Student: The binder covers a largely helical surface on a TetR/AcrR family transcriptional regulator from a Candidatus Lokiarchaeota archaeon.
The target is: MPKAFSIEEKKIIKNNLIEKGAELFGTYGLKKTNVEDITNAVGIAKGSFYSFYNSKEELFLDVLTQAEEKMIKKIMQILKKMKKDPRGTFKDFLHFHIQAPKENPIIQQIANKNTREYLVRKLHNNPKLKQKLQTYEYIPQFIEMWQKQGLIINRDPEILAGILKSIFTIGLDNEIIEYIGREKFPEIIENLINIIVEYMVISDSDK
The starting minibinder, our first template, is: MDEKEAIEATRKALEDFLAEKYAGLLYLKSKGYDVDSEIESFARLVREFVKLFGDGEKEKWSDEELLEYIKKLVEEKLKKE

In silico complex, binder last:
Amino acid sequence: MPKAFSIEEKKIIKNNLIEKGAELFGTYGLKKTNVEDITNAVGIAKGSFYSFYNSKEELFLDVLTQAEEKMIKKIMQILKKMKKDPRGTFKDFLHFHIQAPKENPIIQQIANKNTREYLVRKLHNNPKLKQKLQTYEYIPQFIEMWQKQGLIINRDPEILAGILKSIFTIGLDNEIIEYIGREKFPEIIENLINIIVEYMVISDSDK
Amino acid sequence: MDEKEAIEATRKALEDFLAEKYAGLLYLKSKGYDVDSEIESFARLVREFVKLFGDGEKEKWSDEELLEYIKKLVEEKLKKE
Repeated sequence: MPKAFSIEEKKIIKNNLIEKGAELFGTYGLKKTNVEDITNAVGIAKGSFYSFYNSKEELFLDVLTQAEEKMIKKIMQILKKMKKDPRGTFKDFLHFHIQAPKENPIIQQIANKNTREYLVRKLHNNPKLKQKLQTYEYIPQFIEMWQKQGLIINRDPEILAGILKSIFTIGLDNEIIEYIGREKFPEIIENLINIIVEYMVISDSDK
Repeated sequence: MDEKEAIEATRKALEDFLAEKYAGLLYLKSKGYDVDSEIESFARLVREFVKLFGDGEKEKWSDEELLEYIKKLVEEKLKKE
């Protein structure tokens, strides 16, 4: 019978599981990564994994928490500029949401509908998963906040959110990117962002 | 007037977002889930928030003091509900 881990040892091992899980999930994907891959990378026995998590999918939720922290920190840094430069801030906000899945494989995976459906099947009514899935529906709330401040046009926030979600979705699909033109895609997206900003952001000249 | 006053509405919206997030973590903890990693991550988010939108005093607070600050916001929200 192996000795129980101390509180400090458990903390170190859990952090290593999250770190190595992030690397493996990011490289091979959630479905192709198994528990033994993770435990070998951390240097623990496969059975010891189950002292921390019931499944690799539960570990993925902690990996996602780490990725979400980085995203939210960057969003806060962007939003600090809102009063000073609303158009620039909104433009940066759009750029960030388009680029985040390309730069973080964990965010890319949770943005994929098939991955979310897979997680629901594996974790069922896990309340931790339920909260993670709700976190990605904050866009209308931010639009409403900006409308209250007089920064965004007074139109149905669900319609405005749909416009934003549409441009975010284009960046997730390689077949759409190839159809549009991969070499020109960055310039095309930049022009779409400028069109959306011109439409949605209230300028001083509109007063 | 300074920039902190000019961003007050954004600050309040972010505080509400953080309170809602922490309320979710406290709920999970009350149900027996291990949320230590999430709470540590959340404390770092609150620290970034007070660095960017705070008045300077809270930047010096410990993680525990920051979490207590947000917990009071959660409690205030529940009383109004």

Tutor: Structures and outcomes here come from a prediction model, with nothing measured in a lab. Changes are always in the binder, and I mark their partners as the target's.

Student: What do Leu25Ile, Glu38Pro and Ser41His do?

Tutor: Predicted binding is about unchanged, so the template stays. Position 25 only grazes the target either way. Pro38 gives up a salt bridge to the target's Lys128 but escapes its like-charged Asp62. His41 keeps the hydrogen bond to the target's Glu69 and adds packing. Gains and losses may cancel.

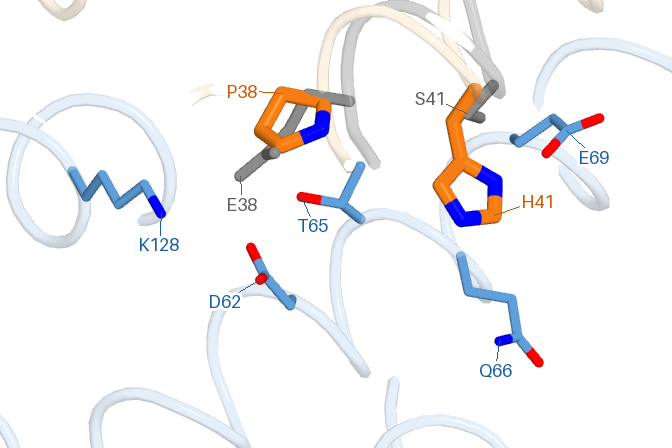
Ser41His and Glu38Pro near the target's Asp62, Glu69 and Lys128, with old side chains gray, new ones orange and target residues blue. Only one of the repeated predictions is pictured each time, with dashes for its possible hydrogen bonds; the text follows the consensus of the predictions, so the two can differ.

Student: And Leu28Met with Arg44His?

Tutor: This variant is predicted to bind more weakly. Met28, in helix 1, loses leucine's contact with the target's Gln131. In helix 2, the shorter, mostly neutral His44 loses arginine's salt bridge to the target's Glu69. Either could matter.

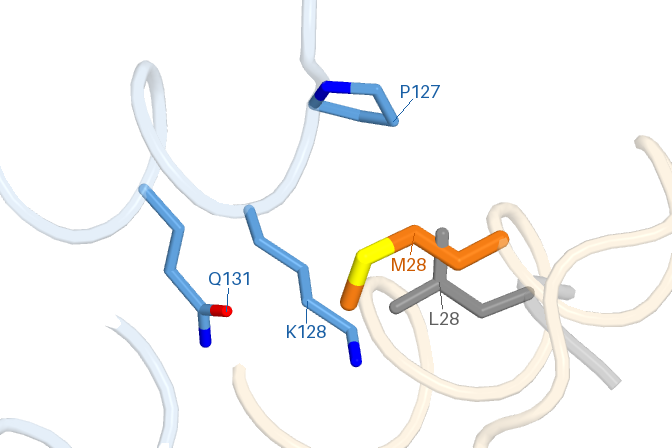
Leu28Met beside the target's Pro127, Lys128 and Gln131.

Student: What about Ala13Ile, Phe17Arg and Lys21His?

Tutor: Much weaker binding is predicted. Along helix 1, Ile13 shifts from the target's Met145 to Gln141 and Phe142, Arg17 trades its Ile72 for Tyr138, and position 21 stays marginal. Putting a charge where a ring meets hydrophobic surface is a plausible cost.

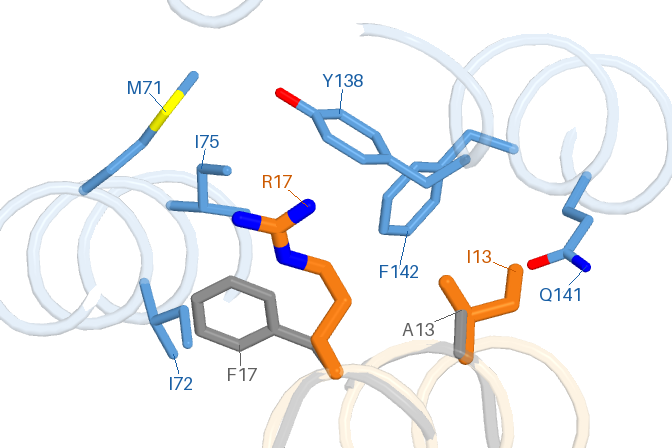
Phe17Arg and Ala13Ile near the target's Ile72, Tyr138 and Phe142, with the old binder laid onto the new pose.

Student: Lys21Phe, Tyr33Val and Glu40Tyr?

Tutor: They are predicted to bind far more weakly. The loop's Tyr33 rests on the target's Pro127, a favorable ring pairing, whereas valine meets its Lys128 instead. Tyr40 forfeits a salt bridge to the target's Lys11, and Phe21 makes little contact.

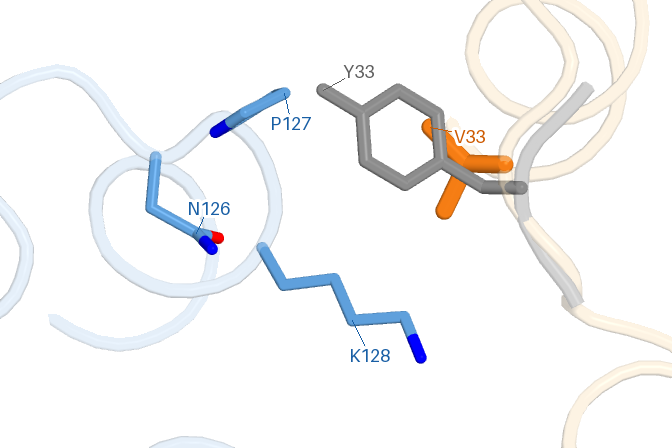
Tyr33Val by the target's Pro127 and Lys128.

Student: How do Ala6Pro, Ala9Val and Leu52Met fare?

Tutor: Predicted binding falls sharply. Pro6 moves from the target's Lys83 to Met82 and Leu151, while Val9 and Met52 gain neighbors. However, the binder's Asp34 loses its bonds to the target's Lys14 and Lys128. Proline may distort helix 1, and valine is also a poor helix former.

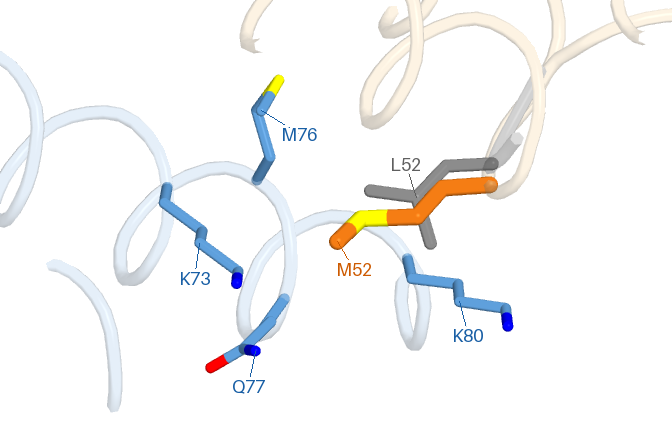
Leu52Met against the target's Met76, Gln77 and Lys80.

Student: What happens with Ala13Phe, Ser41His and Leu45Ile?

Tutor: The variant is predicted to bind more tightly and becomes the template. Where alanine reaches only the target's Met145, Phe13 also covers Gln141 and Phe142. His41 adds packing on the target's Thr65 and Gln66, and Ile45 keeps leucine's partners there, Glu69 and Ile72. A ring filling a hydrophobic patch is an appealing explanation, though no change is tested alone.

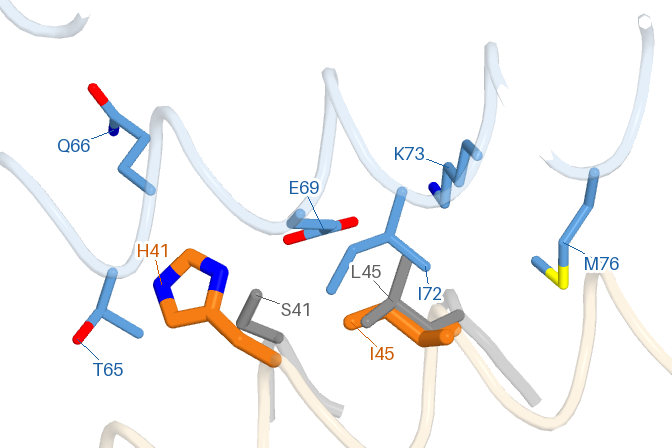
Leu45Ile and Ser41His facing the target's Thr65, Gln66, Glu69 and Ile72.

Student: Met1Lys and Arg44Glu?

Tutor: Together they are predicted to bind much more weakly. Lys1 loses methionine's packing on the target's Gln149. Glu44 pairs with the target's Lys73 instead of Glu69. Both replacements of Arg44 so far break the Glu69 bridge, which suggests it is worth keeping.

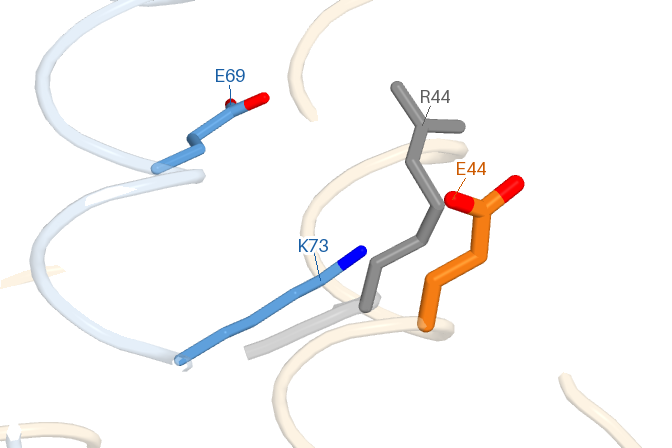
Arg44Glu with the target's Glu69 and Lys73.

Student: What of Ala9Met with His41Ser?

Tutor: This pair is predicted to bind more tightly, giving a new template. Alanine at 9 touches only the target's Gln149, while the long, flexible methionine also lies along Met145 and Lys148. The restored Ser41 sheds packing but still hydrogen bonds to the target's Glu69, so histidine's bulk seems unnecessary.

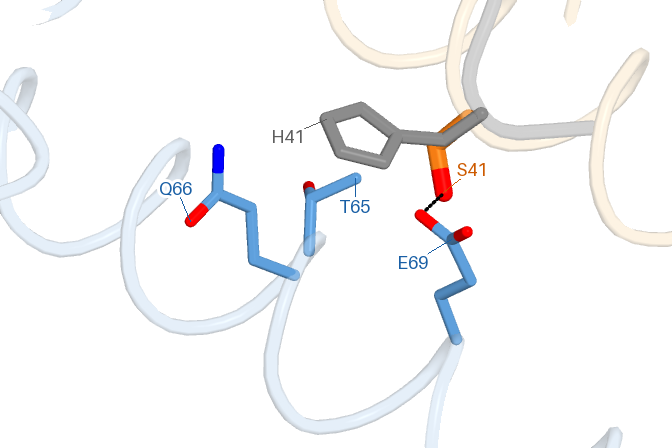
His41Ser near the target's Thr65, Gln66 and Glu69.

Student: Ala6Ile, Glu38Lys and Ser41His?

Tutor: The prediction is far weaker binding. Lys38 swaps the salt bridge to the target's Lys128 for a hydrogen bond to Thr65 and sits near the like-charged Lys132. Since proline is tolerated at 38, repulsion may matter more than the lost bridge. Ile6 also stops packing on the target's Gln149, while His41 regains its extra contacts.

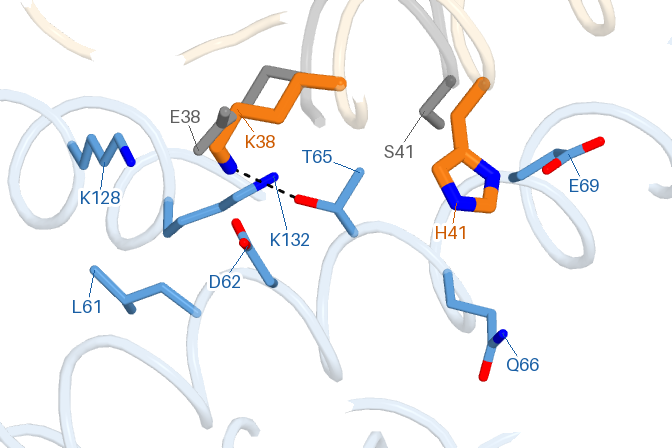
Glu38Lys and Ser41His among the target's Thr65, Glu69, Lys128 and Lys132.

Student: And Ile7Asp, Lys21Tyr and Leu78Glu?

Tutor: Predicted binding hardly moves, and the template stands. Asp7 gains a salt bridge to the target's Lys83, but the binder's Met1 and Ala6 lose contacts with that lysine, perhaps offsetting it. Tyr21 only brushes the target, and position 78, in helix 3, stays off the interface.

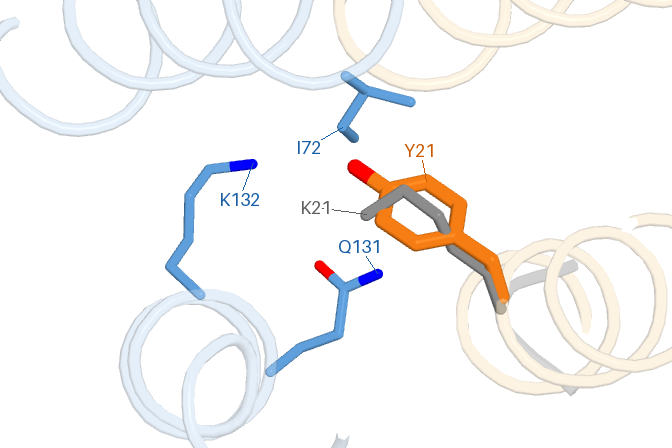
Lys21Tyr near the target's Ile72 and Gln131.

Student: What about Ala6Ser and Lys21Gln?

Tutor: They are predicted to bind more weakly. Ser6 trades packing on the target's Gln149 for another hydrogen bond, and Gln21 bonds to its Gln131 and Tyr138. Meanwhile Met9 leaves the target's Met145 and Phe17 its Ile72. Exposed hydrogen bonds compete with water and may not repay that lost packing.

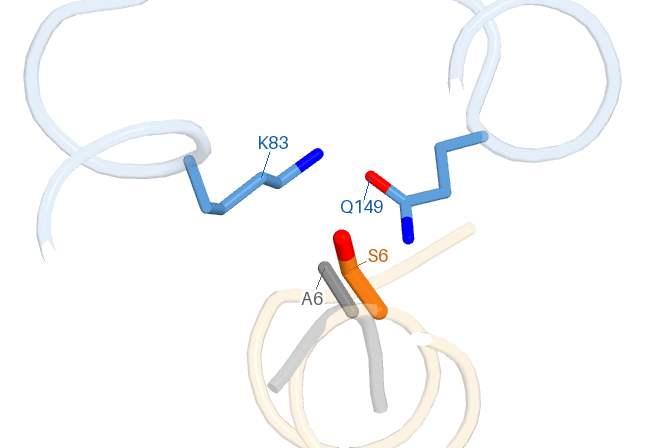
Ala6Ser beside the target's Lys83 and Gln149.

Student: Gly24Pro with Lys31Gln?

Tutor: Weaker binding is predicted. Gly24's backbone hydrogen bond to the target's Gln131 gives way to simple packing. Position 31 has no lasting contact either way, so suspicion falls on proline, which lacks a backbone NH and can bend helix 1.

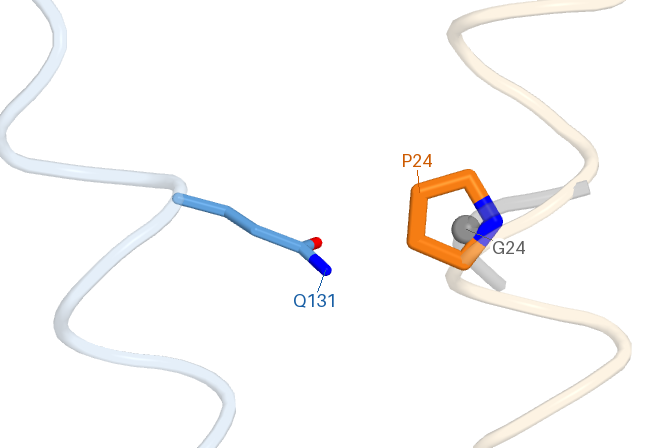
Gly24Pro against the target's Gln131.

Student: And Gly24Pro with Glu38Lys?

Tutor: This one is predicted to bind far more weakly. The model finds no reliable placement, so new contacts cannot be read. The template's links to the target's Gln131 and Lys128 are both at stake, but that is inference.

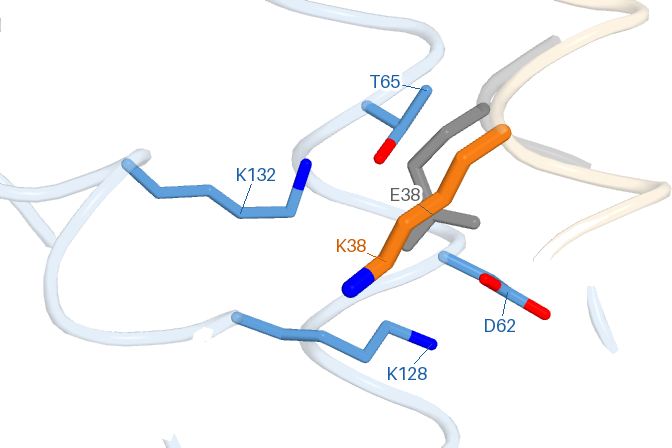
Glu38Lys near the target's Asp62, Lys128 and Lys132, with the variant laid onto the earlier design's pose.

Student: Gly24Pro, Ser37Val and Ser41His?

Tutor: Predicted binding drops steeply. Pro24 again loses the backbone bond, and His41 adds packing. In helix 2, Ser37 hydrogen bonds to the target's Lys14 and Asp62. Valine packs against both and Ile18, but has no hydroxyl, possibly leaving those charges poorly satisfied.

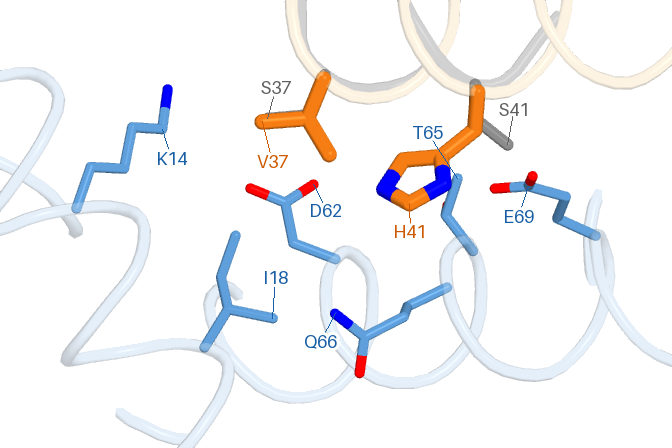
Ser37Val and Ser41His by the target's Lys14, Asp62 and Glu69.

Student: How about Glu20Asp, Lys21Tyr and Tyr27Ser?

Tutor: The variant is predicted to bind about as well as the template, which stays. Positions 20 and 21 go from glancing contact to hydrogen bonds with the target's Tyr138 and Glu68, respectively, and 27 remains out of contact. The contacts do not explain why no gain follows.

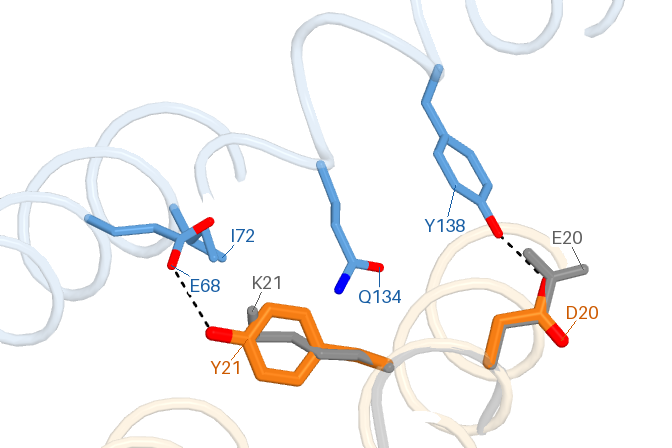
Lys21Tyr and Glu20Asp near the target's Glu68 and Tyr138.

Student: Lys21Tyr with Gly24Pro?

Tutor: The pair is predicted to bind more weakly. Tyr21 bonds to the target's Glu68 and packs on its Ile72, but Pro24 loses the bond to its Gln131. Tyr21 appears in two neutral variants, whereas every Pro24 variant fares worse, making proline the likelier cause.

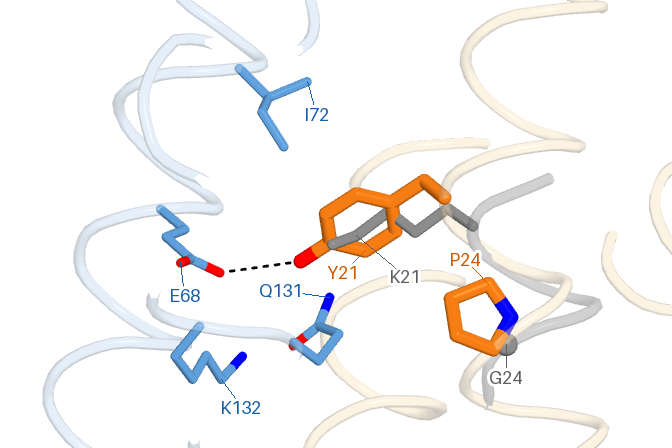
Lys21Tyr and Gly24Pro near the target's Glu68, Ile72 and Gln131.

Student: Which design comes out best?

Tutor: The template carrying Ala9Met, Ala13Phe and Leu45Ile, with serine back at 41. It is predicted to bind far more tightly than the start, with a confidently modelled interface.
Its sequence is: MDEKEAIEMTRKFLEDFLAEKYAGLLYLKSKGYDVDSEIESFARIVREFVKLFGDGEKEKWSDEELLEYIKKLVEEKLKKE

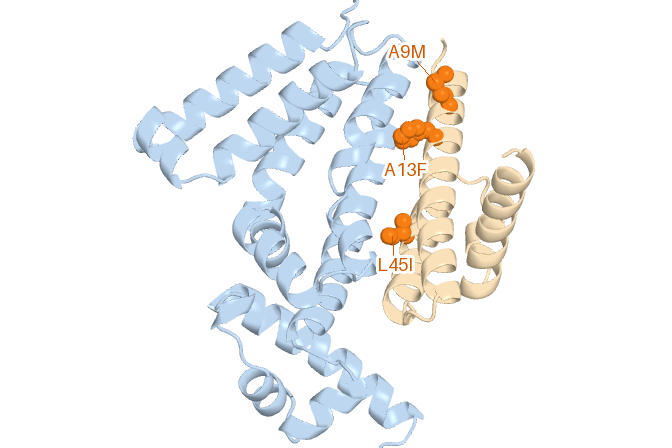
The final complex, with the target pale blue, the binder pale orange and side chains that differ from the start as orange spheres.

Student: So what does this target want?

Tutor: The predictions favor large hydrophobic side chains along helix 1: Met9 and Phe13 over the target's Phe142 and Met145 region, Leu14 on its Met76 and Leu79, and Phe17 on its Ile72. From helix 2, Ile45, Phe49 and Leu52 cover the target's Ile72 and Met76, while Leu28 and the loop's Tyr33 rest on its Pro127.

Around that core, they favor Gly24 for its backbone bond to the target's Gln131, Ser37's hydroxyl for its Lys14 and Asp62, and a hydrogen bond donor at 41 plus a positive Arg44 for its Glu69. They disfavor proline in helix 1, lysine at 38, a charge at 17 and polar contacts gained at the expense of hydrophobic packing. Since the changes come in groups, each preference remains an inference.